The target is a Trm112p-like protein from Roseimaritima.

Target sequence: MIDQELLALIRCPITNQPLKQASDDLVSRCNQGVTAGTLQDRGQRAVTEPIEQLLVTEDQQWGYPVRSEIPTLIPDWAIELAAMPAE

Starting nanobody, numbered sequentially along the chain: QVQLQESGGGLVQAGDSLRLSCTTSGSTSSIANTGWFRQAPGEEREFGASIYRDGDTYYADSVKGRFTISRDNAKNTVYLQMNSLKAEDTAVYYCAAGTTATGILTSEYNYWGQGTQVTVSS

The two are predicted to dock like this:
Amino acid sequence: MIDQELLALIRCPITNQPLKQASDDLVSRCNQGVTAGTLQDRGQRAVTEPIEQLLVTEDQQWGYPVRSEIPTLIPDWAIELAAMPAE
Amino acid sequence: QVQLQESGGGLVQAGDSLRLSCTTSGSTSSIANTGWFRQAPGEEREFGASIYRDGDTYYADSVKGRFTISRDNAKNTVYLQMNSLKAEDTAVYYCAAGTTATGILTSEYNYWGQGTQVTVSS
């Protein structure tokens, strides 16, 4: 799990919103897209590595993957959550 | 526990190339990414480029296409190849390493070198 002190330090690099941990269901939906080759980041590149945890903006527009407890806070690599298929 | 040392800065003409090196030592297995920032006089440190453990790279728009970041793991060294240099590239260039987050903000980098001056005359 991401350290709460770290969560206080980081912000969405696009909107400057605080970030919170996404539900397991949302992470699972993202990983279904990784496996199917259909999940793209904001830079329109396929996300090919499984996501262990996800940090999301309060408005749930953007998600940032966490792997090995390290969040990736890169604008072009953000996952656009509103663009994901409703499944 | 991570030490970073930059080298390769200098004075060059607009249009020239220059390669910076960043040698890392200490607890290098804890490094999630290594990046380059730069600071022009009177400005804040600005993200330039980063390379991640998996080899992926990310560039600021201002340097994309002109700068290339690369890594030689055998030498614990990250390079910044700077081509087509412009006067606007004049800055102190800092190598930085992140161990707890990867990103483009200075607060997300835990270790910093002392910087190397790059001056591009027109």
């Amino acid at each position: 799990m991401i350290d709460q002190e770290l969560l206080a330090l980081i912000r969405c690099p696009i909107t400057n919103q605080p970030l919170k941990q996404a539900s397991d269901d949302l992470v699972s939906r993202c990983n279904q897209g990784v496996t199917a080759g259909t999940l793209q980041d904001r830079g329109q590149r396929a996300v090919t590595e499984p996501i262990e945890q996800l940090l999301v903006t309060e408005d749930q527009q953007w998600g940032y993957p966490v792997r090995s407890e390290i969040p990736t806070l890169i604008p072009d690599w953000a996952i656009e959550l509103a663009a994901m298929p409703a499944e | 526990q991570v030490q970073l040392q930059e080298s390769g800065g200098g004075l060059v003409q607009a249009g020239d190339s220059l390669r910076l090196s960043c040698t890392t030592s200490g607890s290098t297995s804890s490094i999630a990414n290594t990046g380059w920032f730069r600071q022009a006089p009177g400005e804040e440190r600005e993200f330039g480029a980063s390379i991640y453990r998996d080899g992926d790279t990310y560039y600021a728009d201002s340097v994309k296409g002109r700068f290339t970041i690369s890594r030689d793991n055998a030498k614990n060294t990250v390079y910044l190849q700077m081509n087509s240099l412009k006067a606007e590239d004049t800055a102190v260039y800092y190598c930085a390493a992140g161990t707890t987050a990867t990103g483009i903000l200075t607060s997300e980098y835990n270790y910093w070198g002392q910087g190397t001056q790059v001056t591009v005359s027109s």

All structures and outcomes here are computed, and none has been checked by experiment.

## Mutant 1: T57R, T102N, G103A

Together, T57R in CDR2 and T102N and G103A in CDR3 give a predicted loss against the starting design, our first incumbent. In the incumbent, Thr102 forms backbone hydrogen bonds with target Pro71 and Leu73, much as paired strands do. Gly103 grazes target Leu73 and Ile74, and Thr57 grazes target Trp77. Asparagine may suit the pairing less well, but the mutant has no reliable pose to show this.

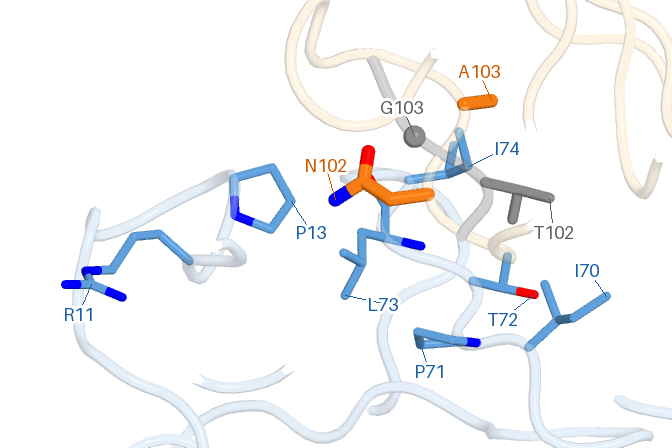
T102N and G103A, overlaid on the incumbent's pose near target Pro71 to Ile74, with old side chains gray, new ones orange and target residues blue. Dashes in these pictures mark polar contacts in a single prediction; the text counts only contacts that most of the models share.

## Mutant 2: A101G, T102L, E108R

The CDR3 changes A101G, T102L and E108R are predicted to impair binding. They remove the methyl group lying against target Pro71, replace the strand-pairing threonine and reverse a charge beside target Leu73. No convincing complex emerges, and the three effects cannot be separated.

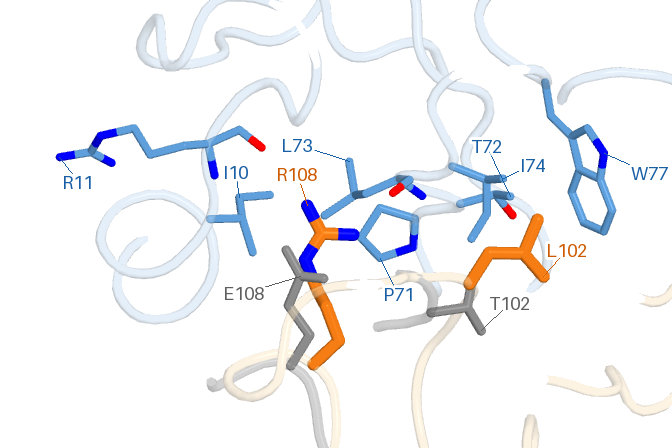
E108R and T102L near target Arg11 and Pro71 to Ile74, overlaid on the incumbent's pose.

## Mutant 3: Y58K

Y58K in CDR2 is computed to be unfavorable. The binder's Tyr58 rests against target Ile74, Pro75 and Asp76. Lysine could in principle pair with the aspartate, yet the docking becomes uncertain, suggesting that the broad ring matters more than a complementary charge.

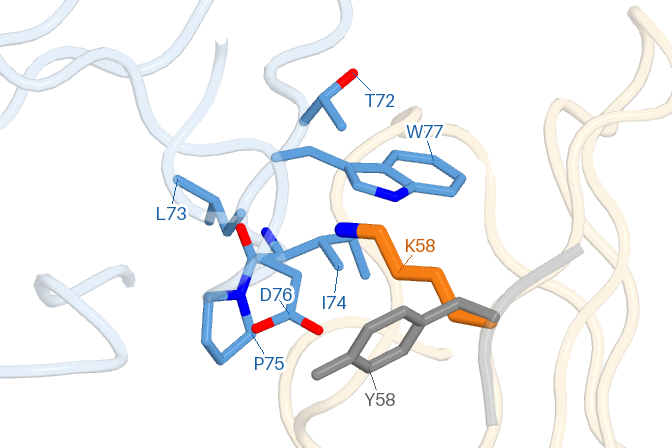
Y58K beside target Ile74, Pro75 and Asp76, superposed on the incumbent.

## Mutant 4: A32S, T102L, L105Q

Combining A32S in CDR1 with T102L and L105Q in CDR3 is predicted to destabilize the complex. Serine puts a hydroxyl where Ala32 meets the nonpolar target Ile70, while Leu105 has no steady contact to lose. The mutant finds no clear pose, and the T102L it shares with mutant 2 is a possible cause.

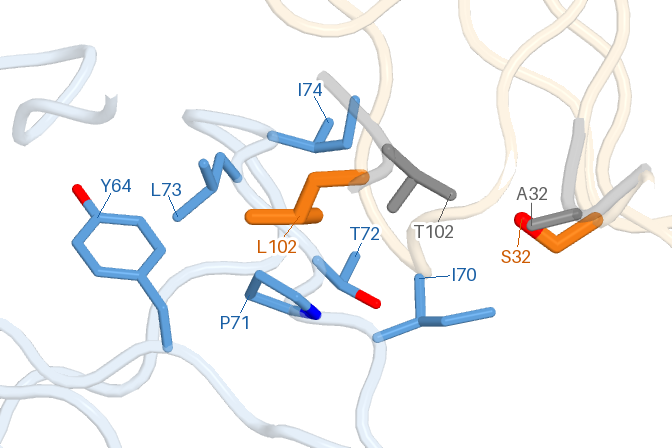
T102L and A32S near target Ile70 to Ile74, superposed on the incumbent.

## Mutant 5: G103L

G103L in CDR3 brings a predicted loss. The binder's Gly103 only brushes target Leu73 and Ile74, but light contact need not mean spare room. With leucine the placement becomes unreliable, perhaps because the loop needs glycine's small size or backbone freedom.

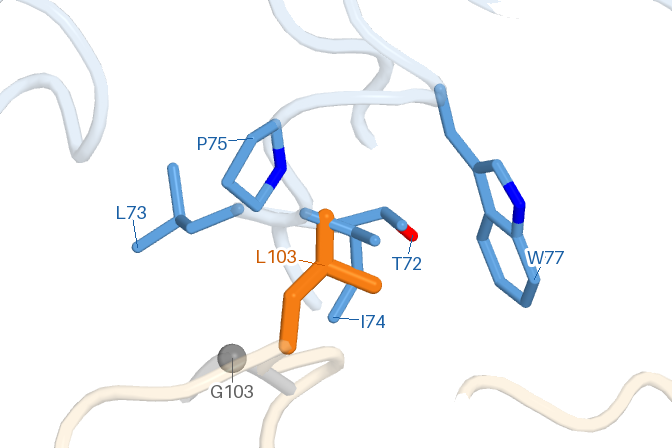
G103L near target Leu73 and Ile74, overlaid on the incumbent's pose.

## Mutant 6: Y52D

The CDR2 change Y52D is predicted to be harmful. The binder's Tyr52 lies against target Ile74 and Trp77, and aspartate leaves no well-defined complex. A plausible reason is the cost of stripping water from a charge beside this hydrophobic patch.

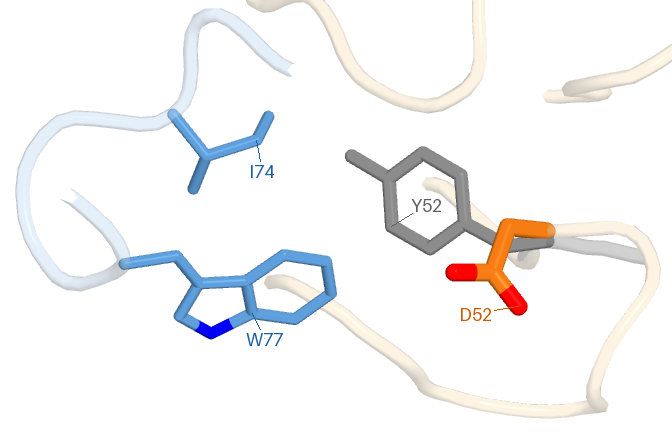
Y52D beside target Ile74 and Trp77, superposed on the incumbent.

## Mutant 7: T99Y

T99Y in CDR3 is predicted to impair binding. The binder's Thr99 makes only glancing contact with target Ile70, and tyrosine yields no dependable pose. The ring may crowd the loop, though the contacts do not settle the cause.

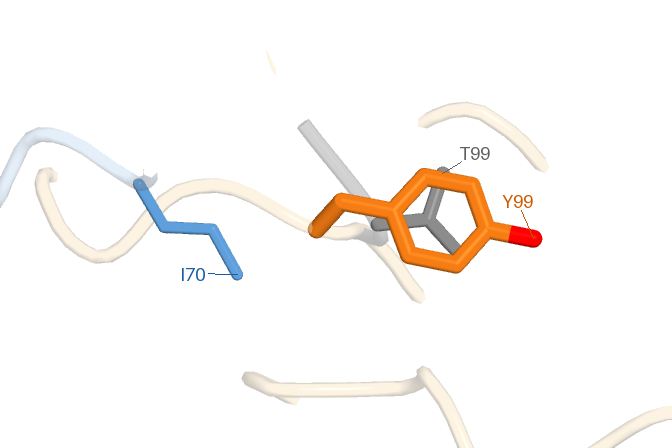
T99Y near target Ile70, overlaid on the incumbent's pose.

## Mutant 8: Y58M, A101I, T102L

Y58M, A101I and T102L are jointly computed to be unfavorable. The binder loses its ring over target Ile74 to Asp76, gains bulk beside target Pro71 and again carries leucine in the pairing segment. All three new residues are hydrophobic, yet the docking is unresolved, so nonpolar character alone seems insufficient.

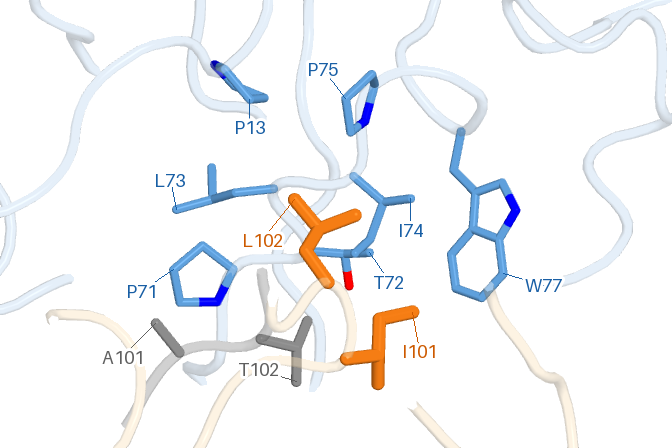
T102L and A101I near target Pro71 to Ile74, superposed on the incumbent.

## Mutant 9: D54W

For D54W in CDR2, the result is a predicted loss, and the starting design remains the incumbent. The binder's Asp54 has no steady target contact, and the tryptophan mutant cannot be placed with confidence. The contacts do not explain this result.

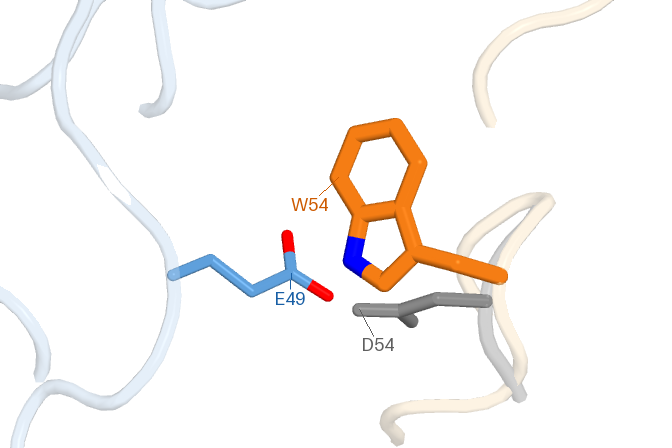
D54W and target Glu49, overlaid on the incumbent's pose.

## Mutant 10: A32I

A32I in CDR1 is predicted to stabilize the complex, and this mutant becomes the incumbent. Both residues touch target Ile70, but isoleucine probably covers it more fully. The effect reaches CDR3, where Thr102 gains packing against target Thr72 and Ile74. It loses a hydrogen bond to the backbone of target Pro71 but keeps the backbone-to-backbone pairing.

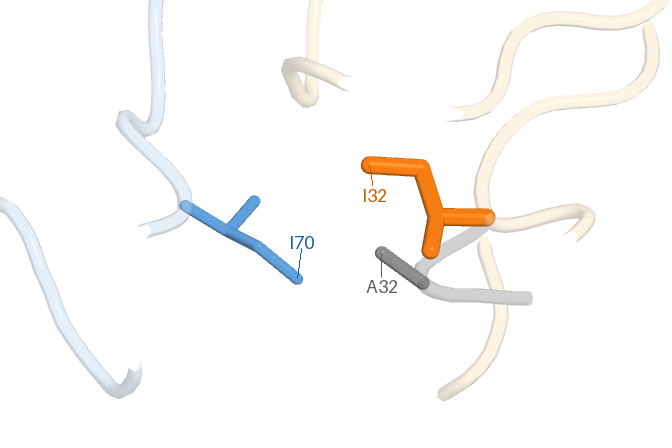
A32I beside target Ile70.

## Mutant 11: L105E, E108G

L105E and E108G in CDR3 produce a large predicted loss. In the new incumbent, Leu105 leans on target Arg11 and Glu108 on target Leu73. Glutamate might pair with the arginine, but no credible pose appears. Removing nonpolar contact at both sites, and loosening the loop with glycine, may outweigh any attraction.

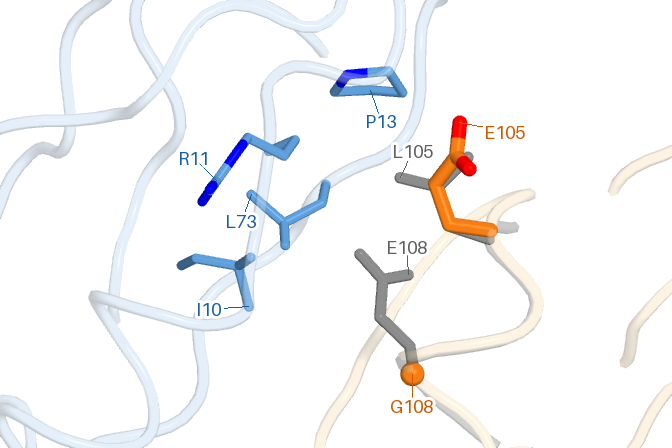
E108G and L105E near target Arg11 and Leu73, superposed on the incumbent.

## Mutant 12: A101G, E108L

A101G and E108L in CDR3 are predicted to be helpful, and both enter the incumbent. Gly101 merely skims target Ile70 and Pro71, where alanine pressed on the proline. Leu108 keeps the contact with target Leu73 without bringing a charge to it, and the binder's Leu105 gains target Ile10 and Pro13. The better hydrophobic match is an appealing explanation, although neither change is tested alone.

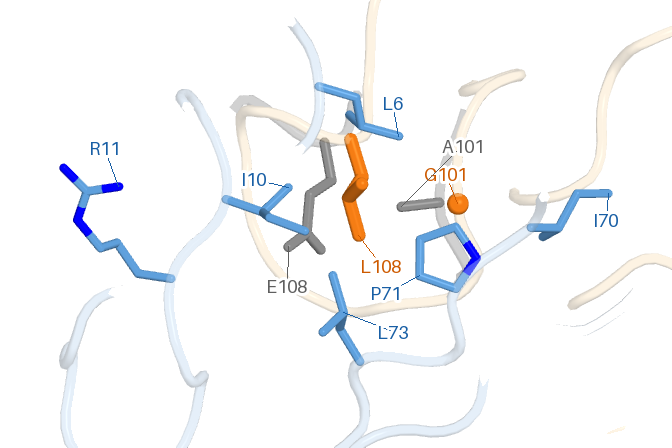
E108L and A101G with target Ile70, Pro71 and Leu73.

## Mutant 13: D56L, Y58F, G101A

D56L and Y58F in CDR2, with the reversion G101A, are computed to be strongly unfavorable. They replace the aspartate against target Trp77, remove the tyrosine hydroxyl near target Ile74 to Asp76 and restore a methyl beside target Pro71. The pose becomes uncertain despite the retained ring. The polar CDR2 groups may matter, but no single change can be blamed.

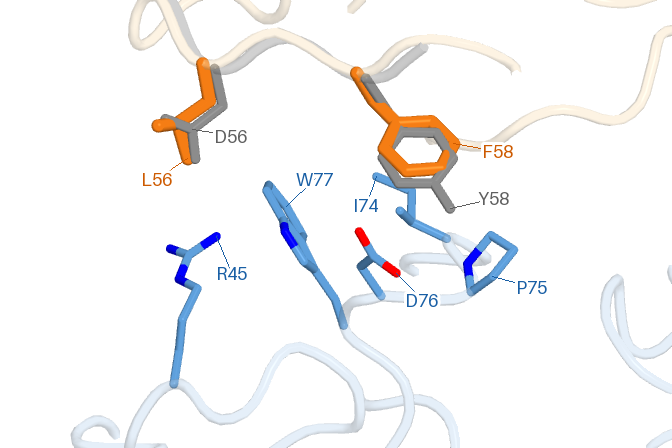
Y58F and D56L near target Ile74 to Trp77.

## Mutant 14: Y52V, G103A, I104Y

Y52V, G103A and I104Y are predicted to destabilize the complex severely. Valine shortens the side chain facing target Ile74 and Trp77, alanine replaces the CDR3 glycine, and tyrosine enlarges the residue lying against target Pro13 and Pro75. No firm pose results. Crowding in CDR3 would be consistent with mutant 5.

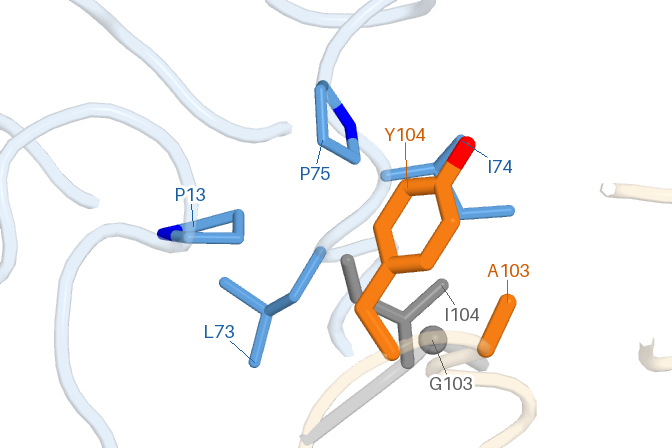
I104Y and G103A near target Pro13 and Leu73 to Pro75, overlaid on the incumbent's pose.

## Mutant 15: Y52F, I104M

Though conservative, Y52F and I104M give a large predicted loss. Phe52 preserves the contacts with target Ile74 and Trp77. Met104 keeps target Pro75 but loses target Pro13, as does the binder's Leu105. This points to I104M, whose flexible chain may fit the two prolines less well than branched isoleucine, but the change is not isolated.

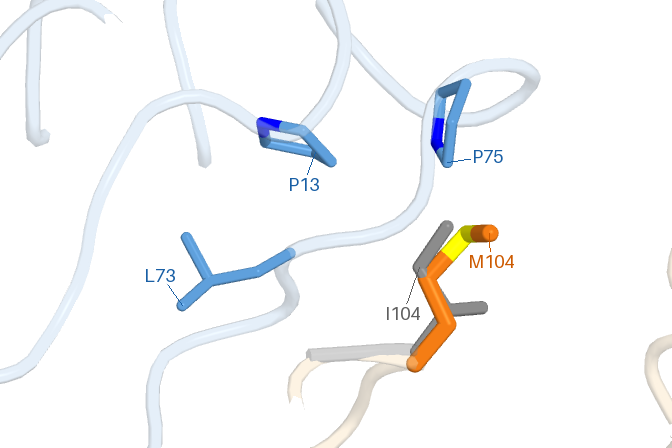
I104M with target Pro13, Leu73 and Pro75.

## Mutant 16: T34V, Y52P, T102I

T34V, Y52P and T102I together bring a predicted gain, and all are carried forward. Val34 in CDR1, like the threonine before it, makes no steady target contact. Pro52 gives up target Ile74 and Trp77, so a ring is dispensable there in this combination. Ile102 keeps the backbone pairing and packs against target Ile70 and Thr72 instead of Thr72 and Ile74. Like threonine, and unlike leucine or asparagine, it branches at the beta carbon, which may support the extended backbone.

Elsewhere, the binder's Tyr58 trades target Pro75 for Trp77, and its Leu105 loses target Ile10. Framework Asp61 comes near the like-charged target Asp76. Credit belongs to the three changes as a set.

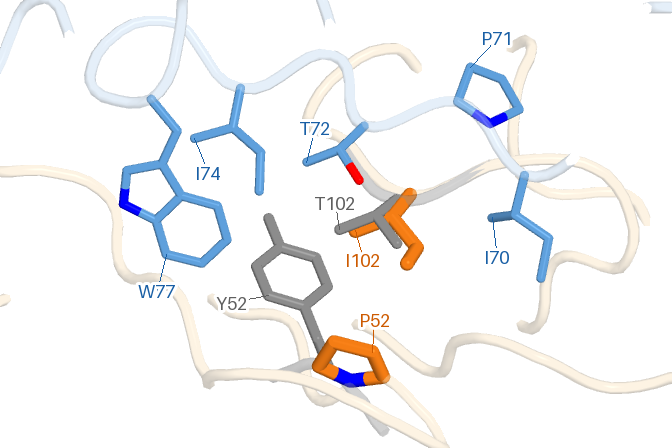
T102I and Y52P with target Ile70, Thr72, Ile74 and Trp77.

## Mutant 17: Y58R

Y58R is predicted to impair binding sharply. The binder's Tyr58 now spans target Ile74, Asp76 and Trp77, and arginine leaves no trustworthy pose. As with lysine, a positive charge near the aspartate apparently cannot replace the ring's packing.

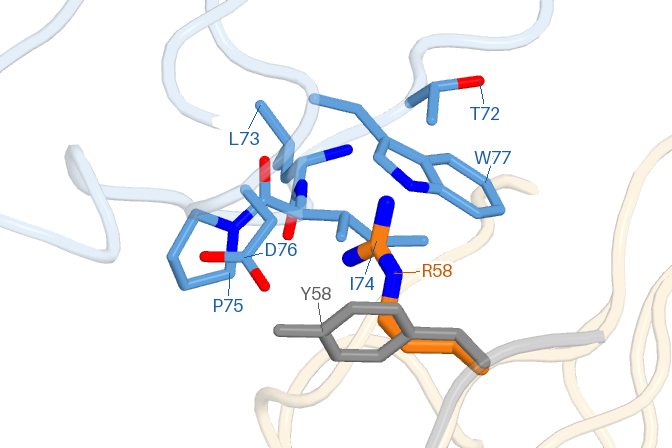
Y58R beside target Ile74, Asp76 and Trp77, superposed on the incumbent.

## What the target asks of a binder

The best design is mutant 16, carrying A32I, T34V, Y52P, A101G, T102I and E108L. Its predicted binding is far better than that of the start, although the modelled interface is only moderately certain.

Final sequence: QVQLQESGGGLVQAGDSLRLSCTTSGSTSSIINVGWFRQAPGEEREFGASIPRDGDTYYADSVKGRFTISRDNAKNTVYLQMNSLKAEDTAVYYCAAGTTGIGILTSLYNYWGQGTQVTVSS

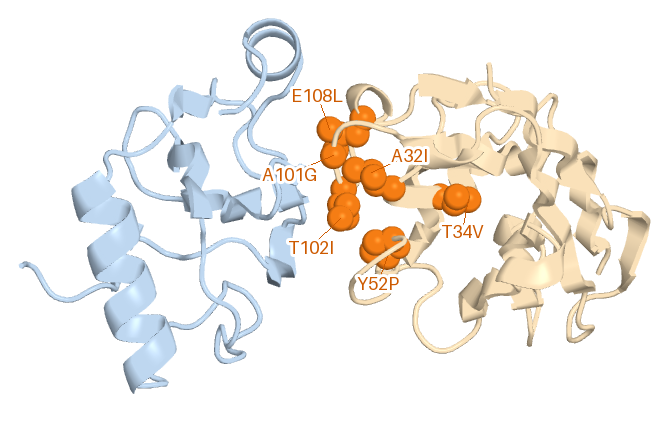
The final complex, with the target pale blue, the binder pale orange and the changed side chains as orange spheres.

The predictions favor a binder that pairs its CDR3 backbone with target Pro71 and Leu73 and surrounds that pairing with well-fitted nonpolar side chains. On the binder, this means a beta-branched residue at 102, glycine at 103 and isoleucine at 32 against target Ile70. Binder Ile104 covers target Pro13 and Pro75, Leu105 adds to the cover of Pro13, Leu108 meets target Leu73, and Thr100 touches target Leu6. In CDR2, the predictions favor keeping Tyr58 over target Ile74, Asp76 and Trp77, with Asp56 also against the tryptophan.

They disfavor a positive charge at binder position 58, aspartate at 52 and bulky replacements at 54, 99 and 103. Leucine at 102 and substitutes for Ile104 also look unpromising, though these appear only alongside other changes.